User: The target is a TIGR03668 family PPOX class F420-dependent oxidoreductase from an Actinomycetes bacterium, possibly just one domain of it.

Target sequence: MPGGSCAGIDELPEAARGILEAARRAFLSTVAADGQPHTVPVCFALRDGAVVTAVDHKPKRGGELARITNIKGHPQAALAVDRWDEDWRRLGWVMLQGEAAVEGPGSADAELAARYPQYRDRPPEGVVISLQPKRIIYWTWTP

The starting 74-residue minibinder: HHRRRASPAELRAYADQMLIDLAAAYLAWVARHGTGGDPDALDRALMRLPRRRMRQMWRLGFGDDDEAFDRFMN

Modelled complex:
């Protein structure tokens, strides 16, 4: 069975866990008040069974980013990663489904700096989104 | 020359779009139905999208042989 589901990161099979731990780019998806999905690529880190991602810059004009507005109005969100390889036997993906929350700037600095050299030099300035998974679906070509 | 064969970069972009579509389908379903439904039924429905998309990626990268794809997936 190459695909499945579980309730948390600690329950992921080794192959799917490895994809989540090795990935450096994820797609974060949120939903607007009108039901429209909104997806952006993000950097992310693991923190105590959750994933965290930060907004790089403080807002200057135009106000709050759509993904922040979306989460405040509807906290359900998804975060997806994959492993791409031209040898398709190494392909796989993981999608976390759960509730997102907004945290103040700096709350994920240590976790992000451990994964990203640019954040060691210049921590992100904006708010942090945390996603607590309630369900994870995954697929790996080879179990 | 492979007129039906996508490049590795094109296949990578298709795989990225598959993830975006999967997450969007999940959120669209939650927006319409809430979170109180049968989670196993939702997961089975969502998992059909990746298999369908993998078949399309196979056709783009290796050709239009569905029996070969089915053998490869097993």
């Amino acid at each position: 069975m190459p695909g499945g589901s579980c309730a948390g990161i600690d329950e992921l099979p080794e192959a799917a866990r490895g994809i989540l731990e090795a990935a450096r780019r994820a797609f974060l998806s949120t939903v607007a008040a009108d039901g429209q999905p909104h997806t952006v690529p993000v950097c992310f880190a693991l923190r105590d069974g959750a994933v965290v991602t930060a907004v790089d810059h403080k807002p200057k004009r135009g106000g709050e980013l759509a993904r922040i507005t979306n989460i405040k109005g509807h906290p359900q969100a998804a975060l997806a990663v994959d492993r791409w390889d031209e040898d398709w036997r190494r392909l796989g993906w993981v999608m976390l489904q759960g509730e997102a929350a907004v945290e103040g700037p700096g709350s994920a600095d240590a976790e992000l700096a451990a994964r990203y050299p640019q954040y060691r030099d210049r921590p992100p300035e904006g708010v942090v989104i945390s996603l607590q998974p309630k369900r994870i679906i995954y697929w790996t070509w080879t179990p | 020359h492979h007129r039906r064969r996508a490049s590795p970069a094109e296949l990578r972009a298709y795989a990225d779009q598959m993830l975006i579509d999967l997450a969007a389908a999940y959120l669209a379903w939650v927006a319409r139905h809430g979170t109180g439904g049968d989670p196993d039924a939702l997961d089975r429905a969502l998992m059909r999208l990746p298999r369908r998309r993998m078949r399309q990626m196979w056709r783009l990268g290796f050709g239009d042989d569905d029996e070969a794809f089915d053998r490869f997936m097993n």

What is the site like?

Reply: It is mostly a face of beta strands, including the target's Phe27, Trp93 and Met95, bordered by Trp84 and Trp88 and by charged residues such as Arg25, Asp82 and Arg135. Every structure and binding outcome here comes from computation rather than experiment.

User: Each round modifies the template, the best design so far. First, Leu46Arg: predicted gain, loss, or wash?

Reply: A loss. Leu46, in the binder's second helix, rests against the target's Ile137. The variant cannot be placed reliably, so its contacts are unknown, but a charged group probably suits that hydrophobic neighbor poorly.

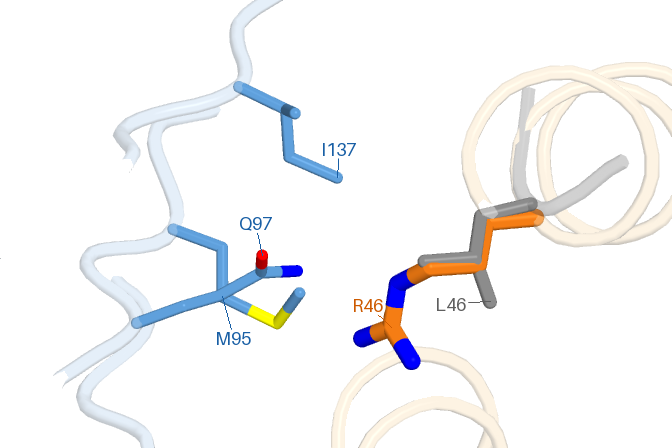
Leu46Arg near the target's Met95, Gln97 and Ile137, with the old side chain gray, the new one orange and target residues blue. Each close-up shows one of several predicted models, with close polar atoms joined by dashes; only those that persist from model to model count as bonds in the text.

User: How does Asp43Ile compare with the template in predicted affinity?

Reply: It falls short. Asp43, also in the second helix, hydrogen-bonds to the target's Ser5 and forms a salt bridge with Arg135. The variant's pose is uncertain, but isoleucine can do neither and may be too greasy for these polar neighbors.

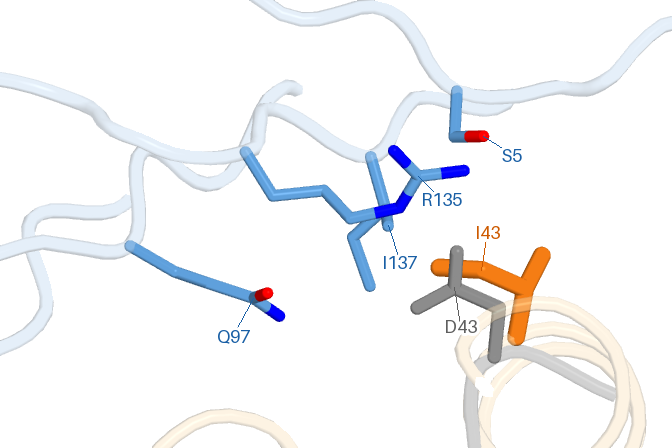
Asp43Ile with the target's Ser5, Gln97, Arg135 and Ile137.

User: Which is predicted to bind more tightly, the template or Asp16Lys with Met57Asn?

Reply: The template. Asp16, in the first helix, pairs with the target's Arg25, which lysine would be expected to repel. Met57, in the second, touches Trp84 and Trp88, where asparagine offers less nonpolar surface. No dependable pose emerges, and either replacement could be responsible.

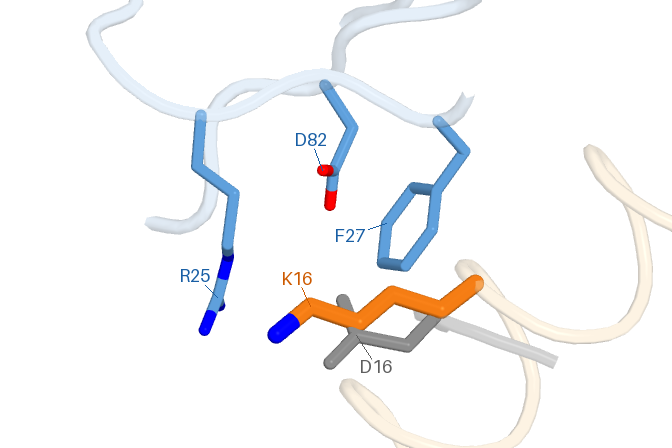
Asp16Lys with the target's Arg25, Phe27 and Asp82.

User: Does Arg12Tyr make a weaker or stronger predicted partner?

Reply: Weaker, it appears. Arg12, in the first helix, lies against the target's Trp84 and near the like-charged Arg25. Removing that repulsion sounds helpful, and with the variant's placement unresolved, the contacts don't explain the loss.

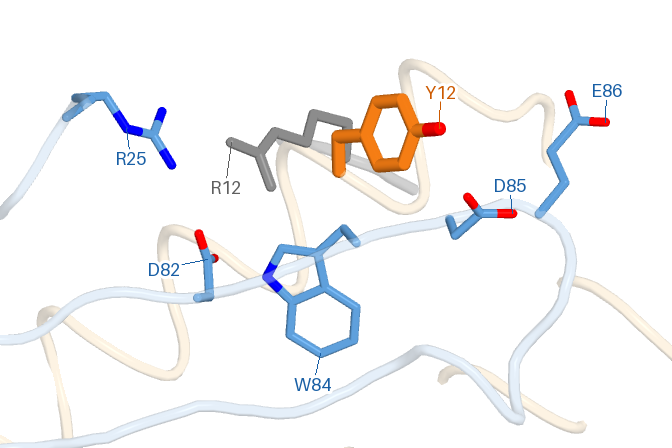
Arg12Tyr with the target's Arg25, Asp82, Trp84 and Glu86.

User: Leu22Arg with Phe62Leu: modelled gain, loss, or wash?

Reply: A loss. Leu22, in the first helix, nestles among the target's Trp93, Met95 and Ile137, while Phe62, in the second, meets Trp88. Without a trustworthy pose, both a charge in that oily patch and the missing aromatic ring remain suspects.

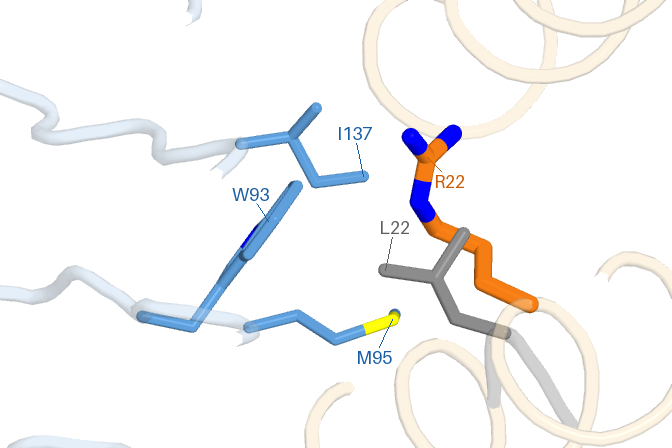
Leu22Arg with the target's Trp93, Met95 and Ile137.

User: How does Ala23Phe with Tyr26Gln compare in predicted affinity?

Reply: It falls far short of the template. In the first helix, Ala23 only grazes the target's Ser29, Ala78 and Met95, whereas Tyr26 hydrogen-bonds to Gln76 and covers Ala78, Met95 and Gln97. The new arrangement is unclear. Phenylalanine may be too bulky, or glutamine a poor substitute for the ring.

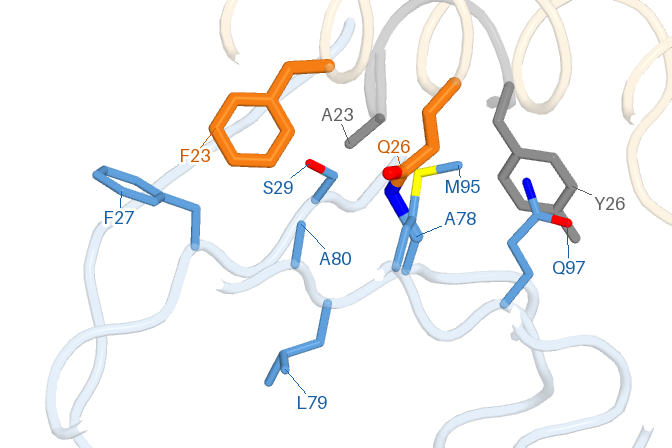
Ala23Phe and Tyr26Gln with the target's Phe27, Ser29, Ala78, Met95 and Gln97.

User: Between the template and Leu22Thr with Tyr26Phe, which should bind more tightly?

Reply: The template, by prediction. Threonine offers less hydrophobic surface to the target's Trp93, Met95 and Ile137, and phenylalanine lacks the hydroxyl for bonding to Gln76. Either might matter, but the variant has no reliable pose.

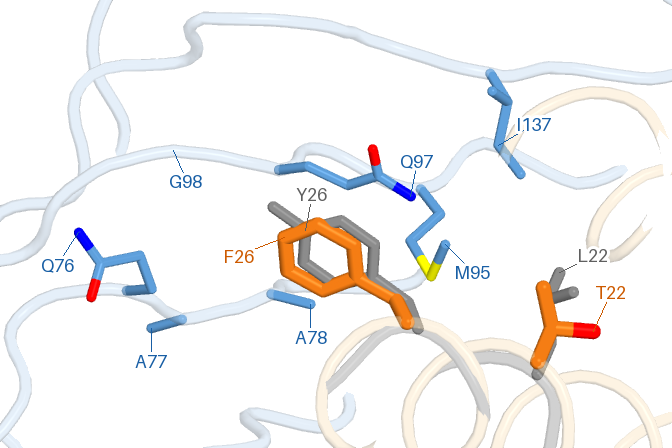
Leu22Thr and Tyr26Phe with the target's Gln76, Ala78, Met95, Gln97 and Ile137.

User: Is Arg12Tyr with Leu27Phe a weaker or stronger partner in the models?

Reply: Weaker, apparently. Leu27, in the first helix, sits against the target's Ser29, Thr30 and Ala77, where a ring could be awkward. However, the pose is doubtful and Arg12Tyr already loses alone, so phenylalanine cannot be singled out.

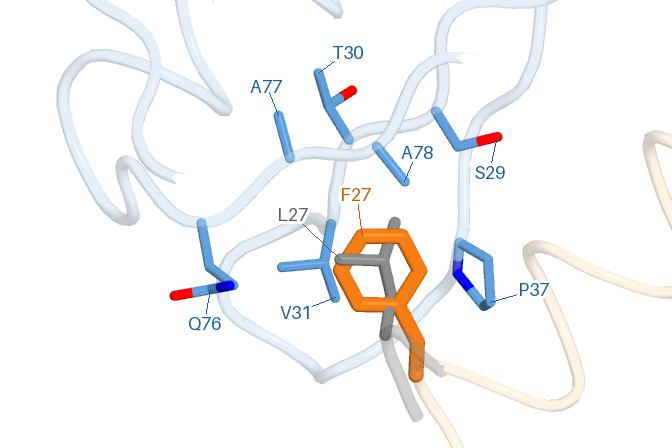
Leu27Phe with the target's Ser29, Thr30, Val31, Pro37 and Ala77.

User: Is Asp40Ser a predicted gain, loss, or wash?

Reply: A wash, so the template stays. Asp40, early in the second helix, forms a salt bridge with the target's Arg135, while serine makes no lasting contact. The bridge seems dispensable, perhaps because the binder's Asp43 also pairs with that arginine.

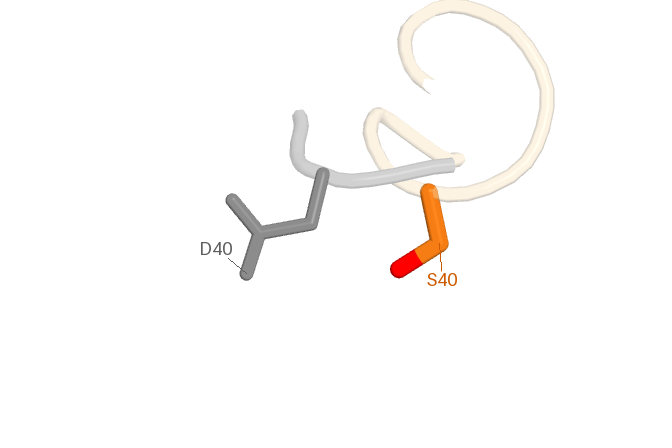
Asp40Ser, with the old binder laid onto the new pose and no target residue close enough to draw.

User: Where does Ala23Met with Leu27Lys stand in predicted affinity?

Reply: Below the template. Methionine lengthens a side chain that hardly reaches the target, while lysine puts a charge where leucine meets the target's Ser29, Thr30 and Ala77. Burying that charge could be costly, though the pose is unsettled and neither replacement is isolated.

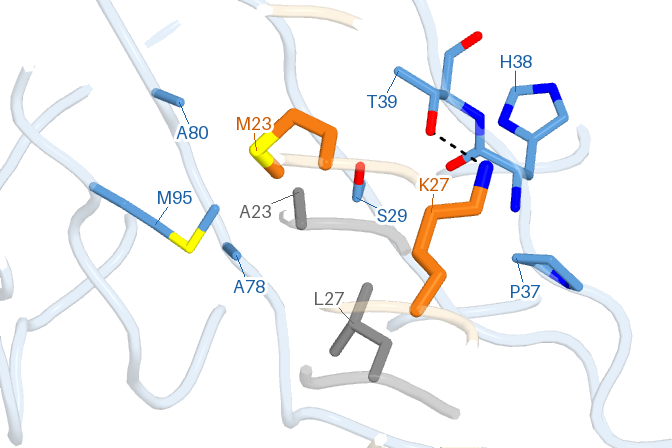
Ala23Met and Leu27Lys with the target's Ser29, Pro37, Thr39, Ala78 and Met95.

User: Compare Pro8Ala plus Asp21Ile with the template: which is the tighter predicted binder?

Reply: The template, by a wide margin. In the first helix, Pro8 touches the target's Glu86 and Asp21 has no steady partner on the target. The variant finds no clear pose, and such sparse contacts don't explain so large a drop.

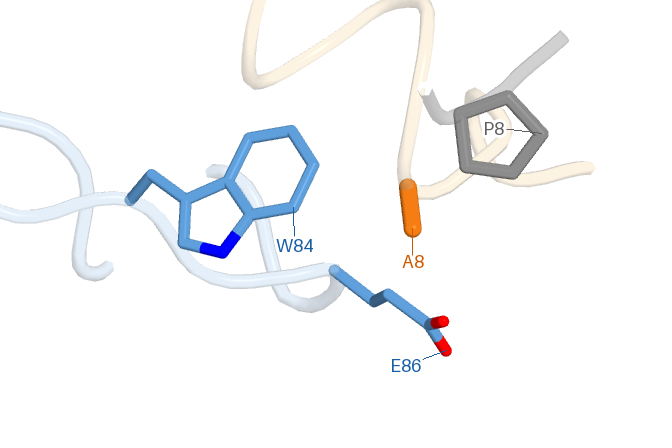
Pro8Ala with the target's Trp84 and Glu86.

User: Is Leu11Met with Ala23Leu predicted to be weaker or stronger?

Reply: Stronger, it appears, and it becomes the template. Leu11, in the first helix, touches the target's Trp84, and methionine also reaches Trp88. Where Ala23 only skims the strands, leucine settles against Phe27, Ser29, Ala78, Leu79, Ala80 and Met95. Filling that space plausibly helps, but the credit belongs to the pair. The earlier phenylalanine and methionine at 23 came with other replacements, so they cannot be ranked fairly against leucine.

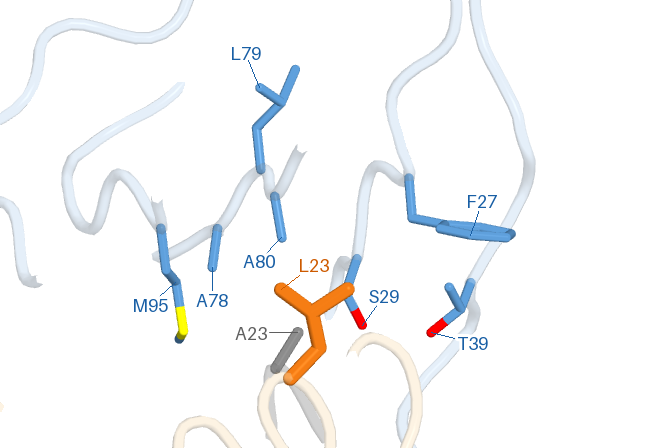
Ala23Leu with the target's Phe27, Ser29, Ala78, Leu79, Ala80 and Met95.

User: Thr35Asn: computed gain, loss, or wash?

Reply: A wash, and it is not kept. Thr35, in the loop after the first helix, leans on the target's Gln76, which asparagine merely brushes. That contact seems to contribute little.

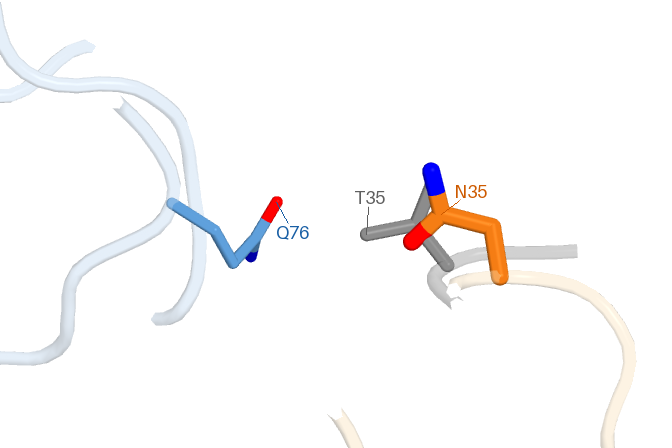
Thr35Asn with the target's Gln76.

User: How does Ala15Trp measure up in predicted affinity?

Reply: It far outperforms the template and takes its place. Ala15, in the first helix, scarcely reaches the target's Asp82. Tryptophan hydrogen-bonds to Asp82 and fits against Trp84, Leu91, Gly92, Trp93 and Trp139. Its ring probably fills a vacant hydrophobic hollow while its NH finds a polar partner. The gain comes even though the binder's Arg12 loses a salt bridge it makes with Asp82 in the outgoing template.

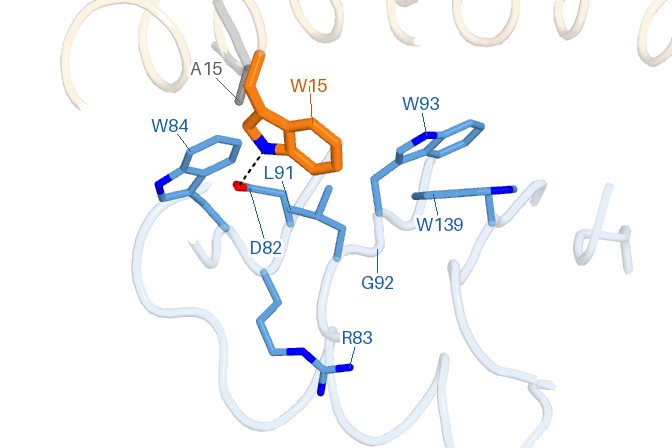
Ala15Trp with the target's Asp82, Trp84, Leu91, Gly92, Trp93 and Trp139.

User: Which is expected to bind more tightly, Pro50Phe or the template?

Reply: Pro50Phe, which is carried forward. Pro50, in the second helix, touches the target's Trp93, and phenylalanine spans both Trp93 and Trp139, although the binder's Met54 loses touch with the latter. Aromatic packing is a likely reason, and removing a proline may also steady the helix.

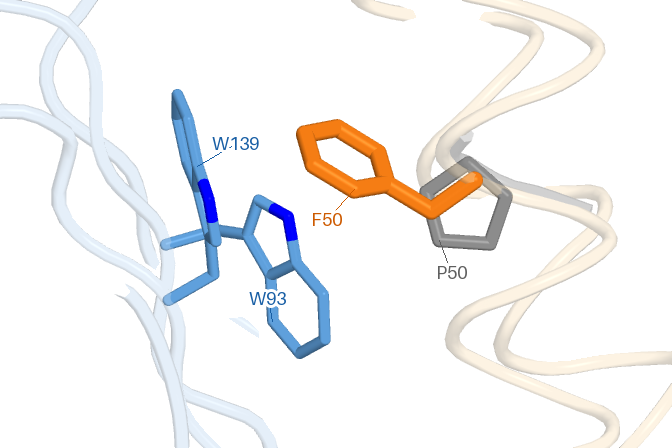
Pro50Phe with the target's Trp93 and Trp139.

User: Is Asp43Asn a weaker or stronger predicted partner?

Reply: Apparently neither, so aspartate stays. Asparagine gives up the hydrogen bond to the target's Ser5 and the salt bridge to Arg135, and rests on Ile137 instead. Since isoleucine loses here on an earlier template, polarity or shape may matter more than charge.

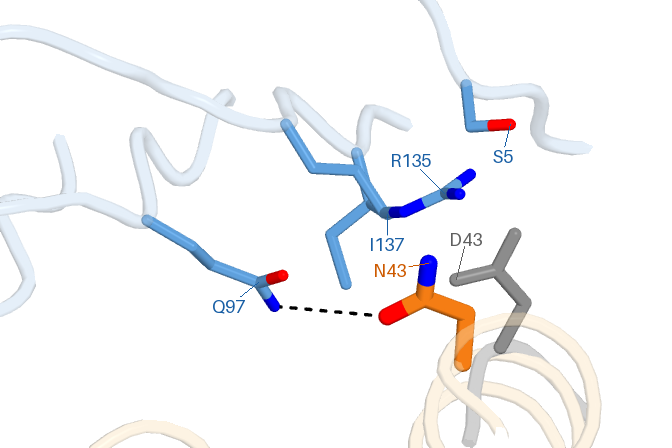
Asp43Asn with the target's Ser5, Gln97, Arg135 and Ile137.

User: Ile20Arg: predicted gain, loss, or wash?

Reply: A wash, leaving the template unchanged. Ile20, in the first helix, contacts the target's Phe27 and Thr39. Arginine still meets Phe27 and hydrogen-bonds to the backbone of Thr39, apparently an even trade.

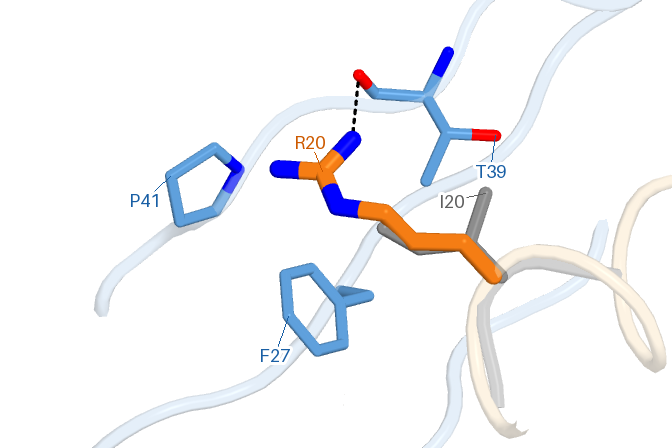
Ile20Arg with the target's Phe27, Thr39 and Pro41.

User: Which design comes out best overall?

Reply: The one carrying Leu11Met, Ala15Trp, Ala23Leu and Pro50Phe. It is predicted to bind far better than the start, with a confidently modelled interface.

Its sequence: HHRRRASPAEMRAYWDQMLIDLLAAYLAWVARHGTGGDPDALDRALMRLFRRRMRQMWRLGFGDDDEAFDRFMN

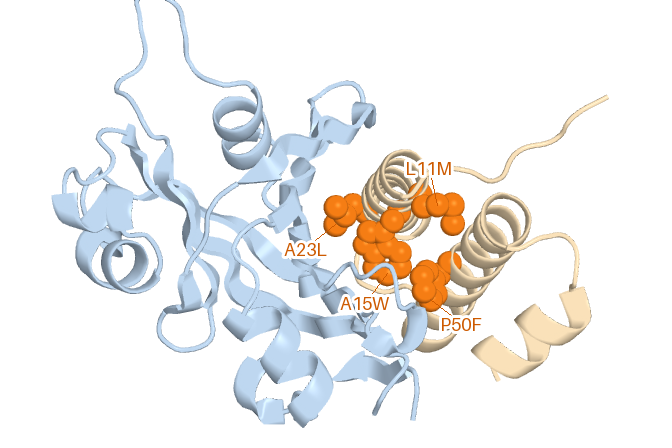
The final complex, with the target pale blue, the binder pale orange and side chains that differ from the start as orange spheres.

User: What does this target want from a binder?

Reply: The predictions favor hydrophobic side chains that fill unused space on its strands and among its tryptophans. The clearest case is tryptophan at binder position 15, bonded to the target's Asp82. Phenylalanine at 50 helps too, as does leucine at 23 together with methionine at 11. The binder's Leu19, Leu22, Tyr26 and Leu27 line the strands, while Met54, Met57, Trp58, Phe62 and Phe72 gather around the target's Trp88, though none of these is tested alone.

Among polar positions, the models favor keeping Arg12, aspartate or asparagine at 43, and, less certainly, Asp16 opposite the target's Arg25. Positions 20, 35 and 40 tolerate the replacements tried. The predictions argue against arginine at 46, isoleucine at 43 and tyrosine at 12. Paired replacements also suggest avoiding positive charge at 16, 22 and 27, giving up Tyr26, or changing Pro8 and Asp21 together.